# Mutating a minibinder against a RelE/ParE family toxin

The target is a type II toxin-antitoxin system RelE/ParE family toxin from Bacteroidales.

Target sequence: MQTCEIRILPEAEDFLSILPQTLVKEGYLSTYEAAEKIVDDIVDFISQLPNVPHYKIADSLAYHFAYLGVDIEYAFFRRKSARKTTWYVFFEQNQGRILVKHITNNWVEGQYIR

Starting binder sequence: QDEFERRLALLTDEEQDEFFPRRFKQRQVIKAQLAAEGVDDEDEIAEIHKQAGLDLLIQFAAEVQRRRQ

Co-folded model of the target and the binder:
């Protein structure tokens, strides 16, 4: 089995680094400990990107994500403890390399992903 | 309200924006270290992260206090 190099680009890394603060301050979670576990789960999912289904954005919705590039794909997961939230990871893939460019969820950008 | 959250509330928004990237990197280093050592007890892992985070925040707050002078 060939290994795949996975890199998290600056925008996505910045998102992950401040996500605990965002989740607690906006009232979605009560503790930073709980928020940090969400980040852990996202990082774990990113490490598994070569082993999960990859999807392309529907042409009718491509406007919103056009800034990410022409060959952008995504994958998603839901935490068992929070089934109503879908986390989306957007990435570019090229010959054994995955570049994670954007991370979001259905509450923020779900209308553009469907 | 735990000690981490109490101390964090004393930082400005800009100071928190500087702290959390350091905390993210700290968590990744600790996670890799614990995996290499074979630590898999969830309660032990959580306590290690909690103490490390508090220690980092105390150190960061002292750094910020010196800058204000």
């Amino acid at each position: 089995m060939q290994t795949c190099e996975i890199r998290i680009l600056p925008e996505a890394e910045d998102f992950l680094s401040i996500l605990p603060q965002t989740l607690v301050k906006e009232g979605y979670l009560s503790t930073y400990e709980a928020a940090e576990k969400i980040v852990d789960d996202i990082v774990d999912f990113i490490s598994q990107l070569p082993n999960v289904p990859h999807y392309k954005i529907a042409d009718s919705l491509a406007y919103h994500f056009a800034y990410l590039g022409v060959d952008i794909e995504y994958a998603f997961f839901r935490r068992k403890s929070a089934r109503k939230t879908t986390w989306y990871v957007f990435f570019e893939q090229n010959q054994g390399r995955i570049l994670v460019k954007h991370i979001t969820n259905n509450w923020v950008e779900g209308q553009y992903i469907r | 309200q735990d000690e981490f959250e109490r101390r964090l509330a004393l930082l400005t928004d800009e100071e928190q924006d500087e702290f959390f990237p350091r905390r993210f990197k700290q968590r990744q280093v600790i996670k890799a270290q614990l995996a290499a050592e074979g630590v898999d007890d969830e309660d032990e892992i959580a306590e290690i992260h909690k103490q490390a985070g508090l220690d980092l925040l105390i150190q960061f707050a002292a750094e910020v206090q010196r800058r204000r002078q």

Every structure and binding effect described here is predicted by computer rather than measured.

## R27Q

Q: How does R27Q affect the bound state?

A: It is predicted to destabilise it severely. In the starting design, Arg27 on the binder's second helix lies against the target's Glu36 and forms salt bridges with both Glu36 and Asp40. Glutamine is shorter and uncharged, and the mutant cannot be placed reliably on the target. The likely cause is the loss of a positive charge facing this acidic pair, and Arg27 stays.

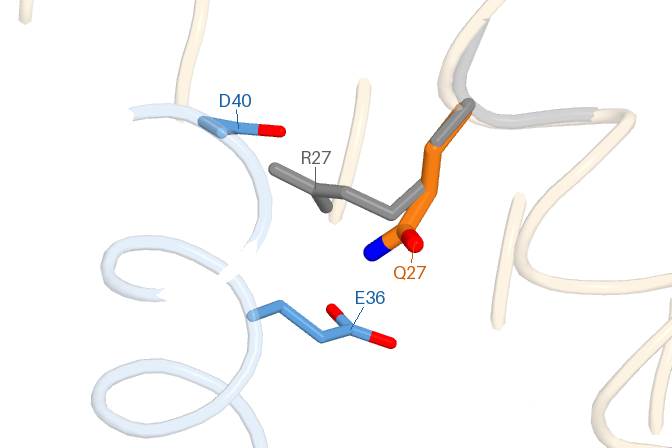
R27Q laid onto the earlier design's pose, with the old side chain in gray, the new one in orange, and target residues Glu36 and Asp40 in blue. Throughout, dashed lines are the polar contacts of just the one model drawn; only those that persist from model to model count as bonds in the text.

## P21L

Q: Does P21L improve the fit with the target?

A: No, predicted binding is about the same. Pro21, in binder helix 2, rests against the target's Ser17. Leucine keeps that contact and reaches the target's Glu13, which the binder's Phe24 now touches too. Nonpolar contact with a charged residue apparently adds little here, so the mutation is not kept.

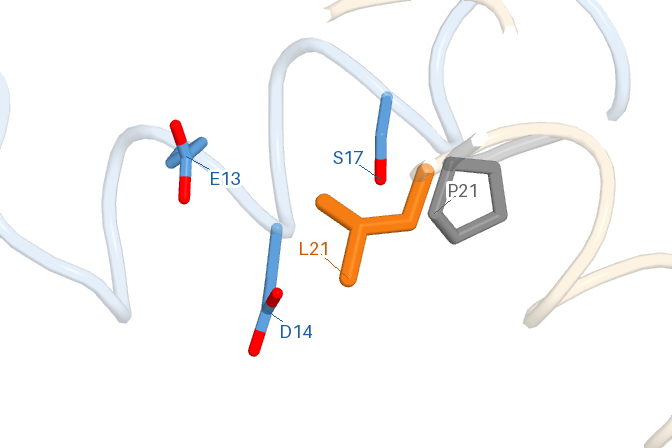
P21L beside target residues Glu13, Asp14 and Ser17.

## Q16L/F20V

Q: Is Q16L/F20V deleterious to binding?

A: Yes, binding is predicted to weaken. In binder helix 2, Gln16 hydrogen-bonds to the target's Lys25, while Phe20 lies against its Gln21 and Tyr32. Leu16 trades the hydrogen bond for contact with Tyr32, and the small Val20 only grazes the target's Ser17, Pro20 and Gln21.

Elsewhere, the binder's Pro21 and Phe24 lose touch with the target's Ser17 and Val43, respectively. The binder's Glu5 gains a hydrogen bond to the backbone of target Glu33, but also comes close to its negative charge. Neither mutation is kept.

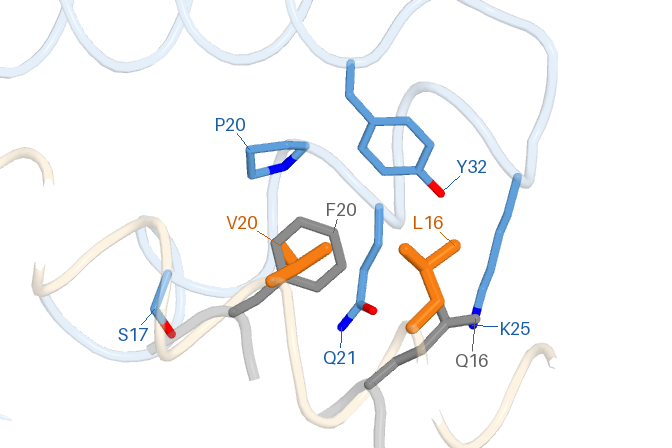
Q16L/F20V with target residues Ser17, Pro20, Gln21, Lys25 and Tyr32.

## F20V

Q: Does F20V alone raise binding?

A: It doesn't; it lowers predicted binding sharply, leaving no dependable model of the complex. Valine is probably too short to replace the binder's aromatic ring against the target's Gln21 and Tyr32. The previous double mutant suffers less, which hints that its Leu16 partly compensates by covering Tyr32. The starting sequence remains the best design so far.

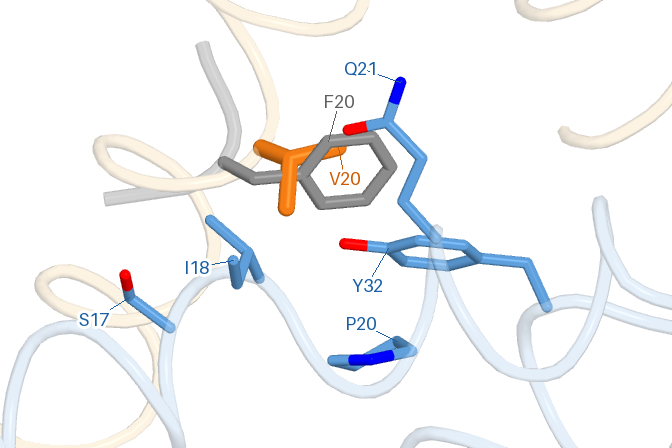
F20V near target residues Ser17, Ile18, Pro20, Gln21 and Tyr32.

## Q59A/A61G

Q: What is the impact of Q59A/A61G on the bound state?

A: Its computed stability is essentially unaltered. Both positions are in binder helix 3 and make no lasting contact with the target before or after mutation, which probably explains the indifference. The pair is not carried forward.

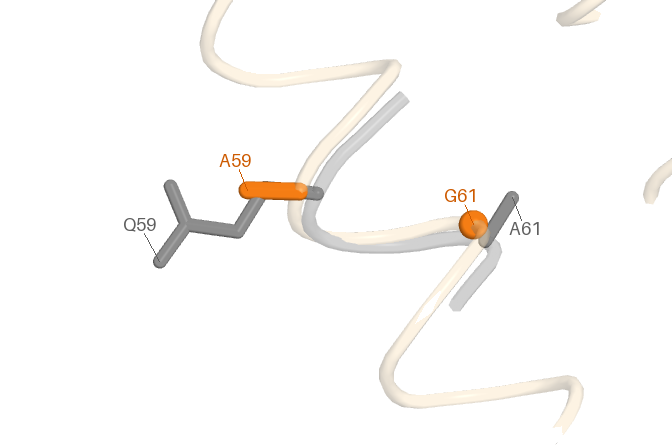
Q59A/A61G, with no target residue close enough to be drawn.

## F24I

Q: Does F24I improve complementarity at the interface?

A: No, modelled binding becomes much worse. Phe24, in binder helix 2, sits on a largely hydrophobic patch formed by the target's Leu16, Ser17, Val39 and Val43. With isoleucine, no convincing bound arrangement emerges. Hydrophobicity alone seems insufficient: a shorter side chain that branches near the backbone probably cannot cover the patch as a flat ring does. Phe24 stays.

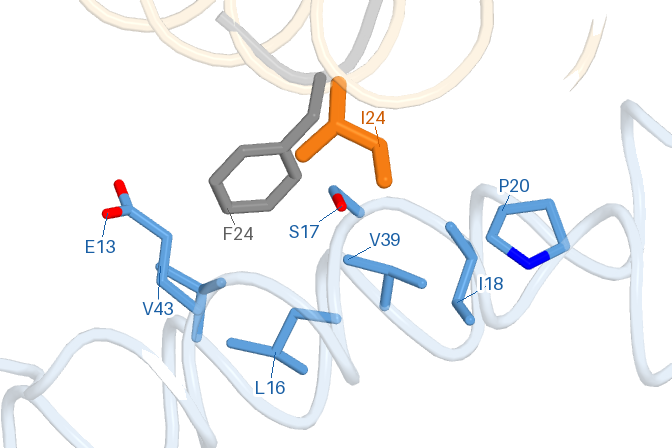
F24I laid onto the earlier design's pose, among target residues including Leu16, Ser17, Val39 and Val43.

## Q16Y/Q28I

Q: Is Q16Y/Q28I harmful to binding?

A: Yes, it is predicted to be very harmful. In binder helix 2, Gln16 hydrogen-bonds to the target's Lys25, whereas Gln28 only brushes its Asp40 and Val43. Both flexible amides give way to more hydrophobic side chains, and the binder's placement becomes uncertain. Losing the Lys25 bond may contribute, but the two effects cannot be separated. Both mutations are dropped.

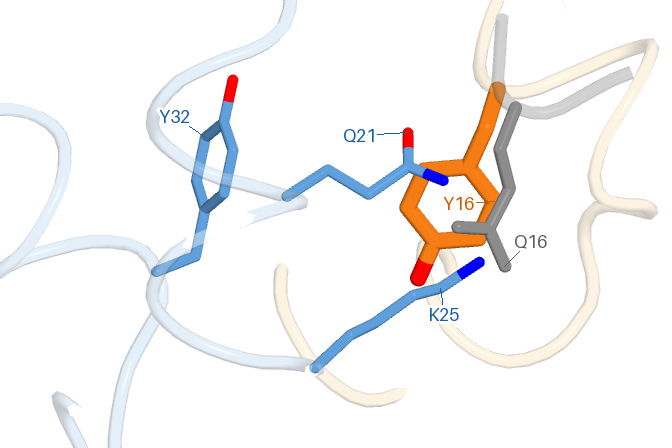
Q16Y with target residues Gln21, Lys25 and Tyr32.

## R23P/F24I

Q: Does R23P/F24I strengthen binding?

A: It doesn't; predicted binding falls steeply, with no trustworthy bound structure. Proline removes the salt bridge from the binder's Arg23 to the target's Glu36 and may distort helix 2. However, F24I is already very damaging alone, so the proline's own cost is unknown. The mutant is set aside.

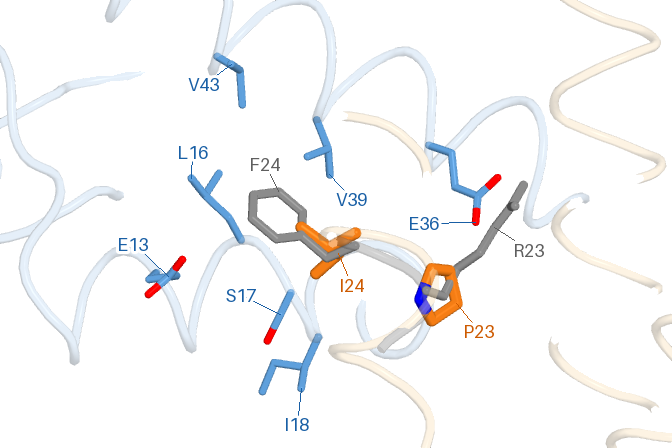
R23P/F24I laid onto the earlier design's pose, with target residues including Leu16, Glu36, Val39 and Val43.

## R23E

Q: What does R23E do to the bound state?

A: The computed bound state is strongly destabilised. This mutation reverses a charge on binder helix 2, replacing the salt-bridge partner of the target's Glu36 with another acid. The mutant finds no well-defined position on the target, plausibly because attraction has turned into repulsion. Arg23 is retained.

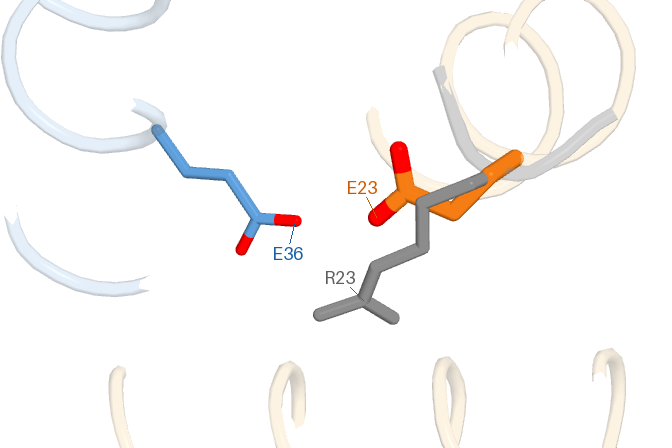
R23E next to target residue Glu36.

## F4D/L8G

Q: Does F4D/L8G make a better match for the target?

A: No, binding is expected to be far weaker. Phe4 and Leu8, in binder helix 1, both nestle against the target's Tyr32. Aspartate puts a charge in place of a ring, while glycine removes a side chain and tends to loosen helices. No reliable complex results, suggesting that this nonpolar cover matters, though either mutation could be responsible. Neither is adopted.

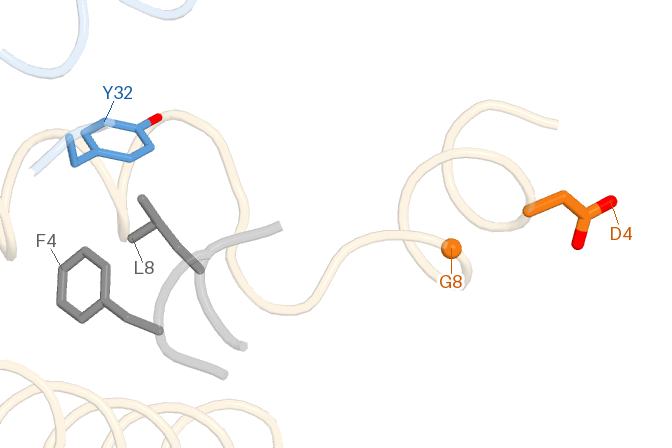
F4D/L8G laid onto the earlier design's pose, beside target residue Tyr32.

## Q16H/P21T

Q: Is Q16H/P21T detrimental to binding?

A: Yes, predicted binding is weaker. The mutations alter two contacts of binder helix 2: the hydrogen bond from Gln16 to the target's Lys25, and Pro21's packing against the target's Ser17. Histidine may not reproduce glutamine's bonding geometry, but the mutant's position is too uncertain for contacts to explain the loss. The starting sequence is still the best design so far.

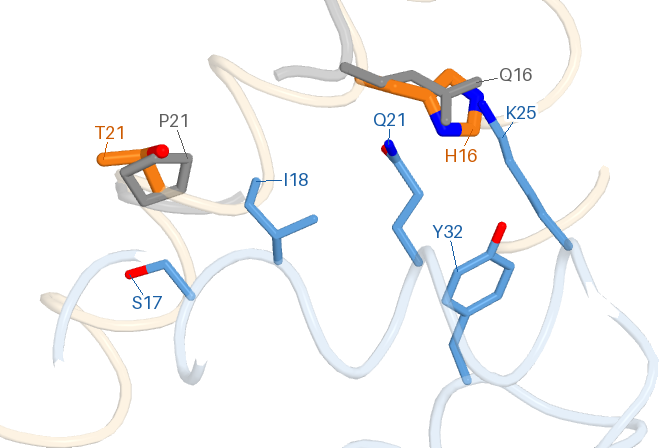
Q16H/P21T with target residues Ser17, Ile18, Gln21, Lys25 and Tyr32.

## P21R/K31R

Q: Does P21R/K31R raise binding?

A: It does, and the predicted gain is large. In binder helix 2, Arg21 preserves proline's contact with the target's Ser17 and adds a salt bridge to its Asp14. Further along, Lys31 pairs only with the target's Asp44, whereas Arg31 bridges both Asp40 and Asp44 and lies against Asp40. Arginine's broad, charged tip is well suited to spanning neighbouring acids.

The binder's Asp17 and Phe24 also pick up contacts with the target's Ile18 and Glu13, respectively. Better charge pairing is the likely explanation, although neither mutation can take the credit alone. Both are carried forward in what is now the best design so far.

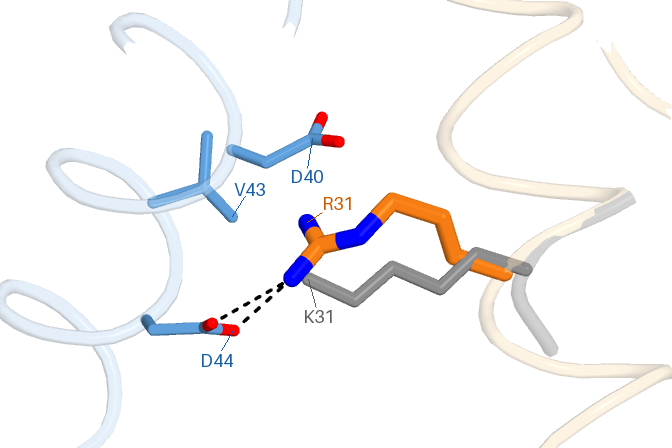
K31R with target residues Asp40, Val43 and Asp44.

## R31F

Q: How does R31F change the bound state?

A: It is predicted to be less stable than in the best design so far. The binder's Phe31 still touches the target's Asp40, but the salt bridges to Asp40 and Asp44 disappear. This suggests that the position needs charge as well as bulk, and Arg31 stays.

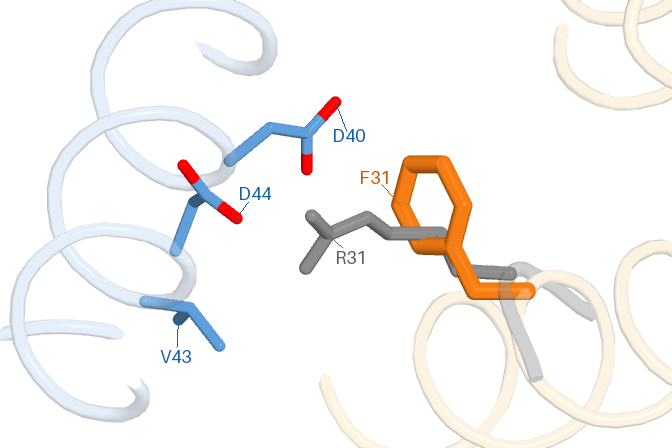
R31F beside target residues Asp40, Val43 and Asp44.

## Q65R

Q: Does Q65R improve complementarity with the target?

A: No, computed binding is practically unchanged. At this position in binder helix 3, neither glutamine nor arginine engages the target consistently. An extra positive charge seems to offer little without an acidic partner in reach, and the mutation is not kept.

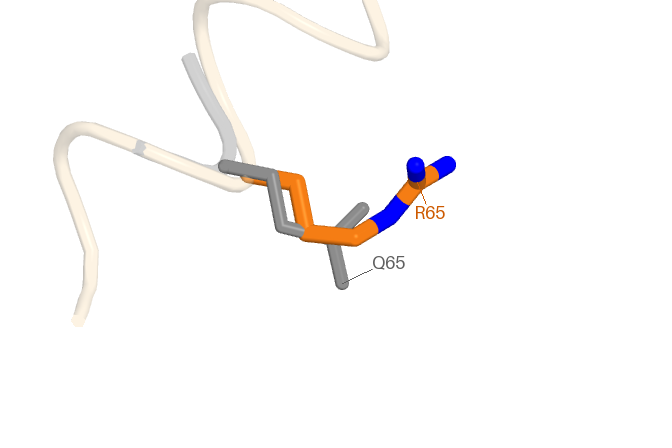
Q65R, with no target residue near enough to be shown.

## D17H/F24Q

Q: Is D17H/F24Q deleterious to binding?

A: Yes, severely so in the prediction. In binder helix 2, His17 keeps aspartate's contact with the target's Ile18 and adds hydrogen bonds to its Asp14 and Ser17, plus a backbone hydrogen bond to its Gln21. Gln24 still touches the target's Leu16 and bonds to the backbone of Ser17, but gives up the ring's contacts with Glu13, Val39 and Val43.

The binder's Asp13 also gains a backbone hydrogen bond to Gln21, while its Glu5 loses packing against target Tyr32 and its Arg31 loses the salt bridge to target Asp40. The new hydrogen bonds apparently cannot repay these losses. Both mutations are discarded.

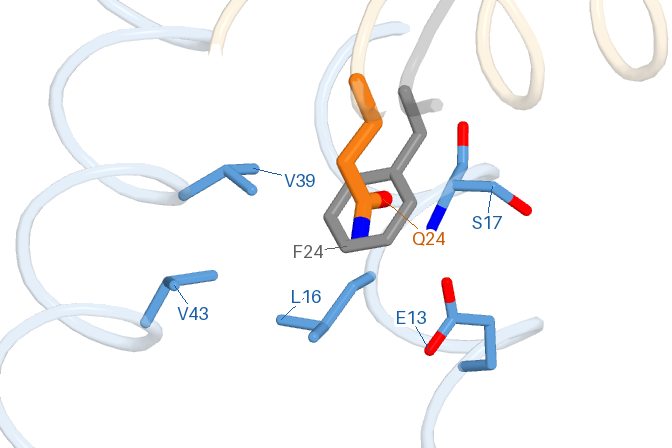
F24Q with target residues Glu13, Leu16, Ser17, Val39 and Val43.

## F20W

Q: Does F20W increase binding?

A: It does; binding is predicted to improve. Tryptophan on binder helix 2 keeps phenylalanine's contacts with the target's Gln21 and Tyr32 and extends to its Pro20 and Glu36. It also hydrogen-bonds to Gln21. A larger ring system with a hydrogen-bond donor seems to suit this partly polar surface, which fits the poor showing of the small valine. F20W joins P21R/K31R in the best design so far.

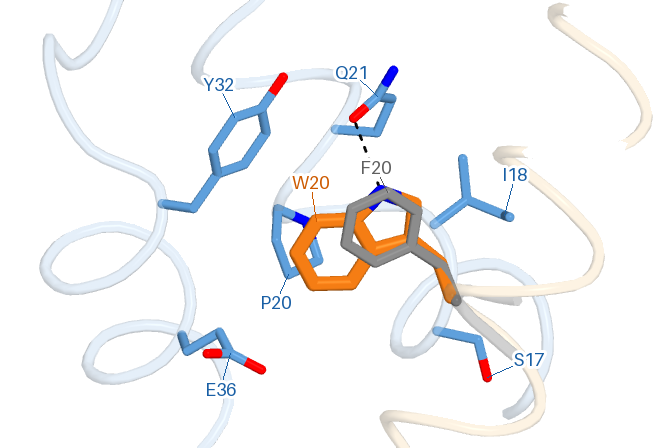
F20W among target residues including Pro20, Gln21, Tyr32 and Glu36.

## R23H/F24I

Q: How does the bound state respond to R23H/F24I?

A: It is greatly destabilised in the model, and no credible binding position remains. Histidine is shorter than the binder's Arg23 and mostly neutral, so it is unlikely to sustain the salt bridge to the target's Glu36. Still, F24I removes the ring from the target's hydrophobic patch and could explain the result alone. Neither is kept.

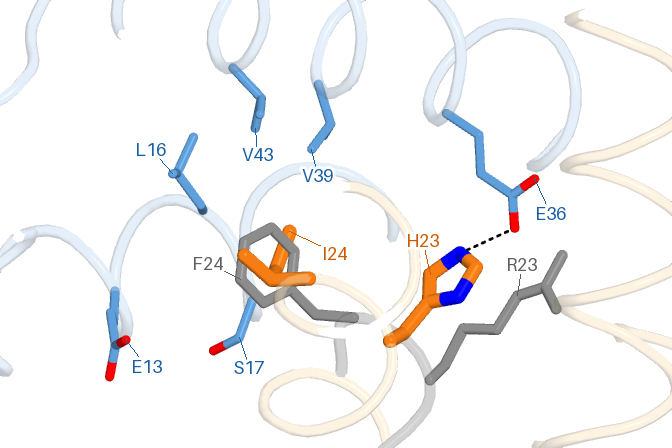
R23H/F24I with target residues Glu13, Leu16, Ser17, Glu36, Val39 and Val43.

## D13P/F24L

Q: Does D13P/F24L improve the fit at the interface?

A: No, predicted binding is much worse. In binder helix 2, Pro13 loses aspartate's salt bridge to the target's Lys25 and makes no persistent contact in its place. Leu24 holds on to the target's Leu16 and Ser17 but no longer reaches Glu13, Val39 or Val43. The binder's Asp17 and Arg21 also lose contact with the target's Ile18. Both mutations may contribute, and both are dropped.

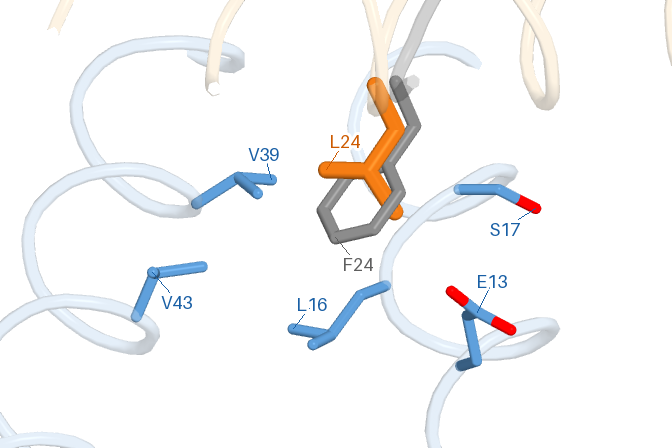
F24L with target residues Glu13, Leu16, Ser17, Val39 and Val43.

## The final design: F20W/P21R/K31R

The best design overall carries F20W/P21R/K31R, all in helix 2. It is predicted to bind far better than the starting design, and its interface is modelled with confidence.

Final binder sequence: QDEFERRLALLTDEEQDEFWRRRFKQRQVIRAQLAAEGVDDEDEIAEIHKQAGLDLLIQFAAEVQRRRQ

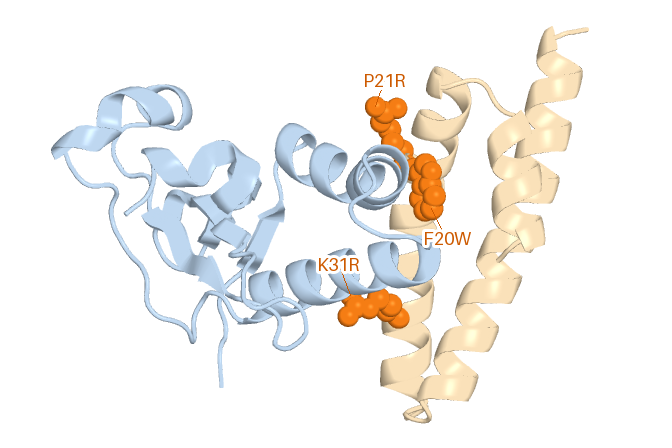
The whole final complex, with the target in pale blue, the binder in pale orange and the side chains changed by F20W/P21R/K31R as orange spheres.

## What this target wants from a binder

The predictions favor a helix 2 with aromatic side chains at the centre of the interface. The binder's Phe24 covers the target's Leu16, Val39 and Val43, and every mutant that replaces it fares far worse, although only isoleucine is tested alone. At binder position 20, tryptophan does better than phenylalanine, and valine does far worse.

Around these rings, the predictions favor positive charges facing the target's acids: Arg21 for Asp14, Arg23 for Glu36, Arg27 for Glu36 and Asp40, and Arg31 for Asp40 and Asp44. They also support keeping the binder's Asp13 and Gln16 as polar partners for target Lys25, and its Phe4 and Leu8 as nonpolar cover for target Tyr32, though that evidence comes from double mutants.

The changes to avoid are shrinking the aromatic side chains and removing or reversing the charges that face the target's Glu36, Asp40 and Asp44. The mutations tried in helix 3, away from the interface, make little predicted difference.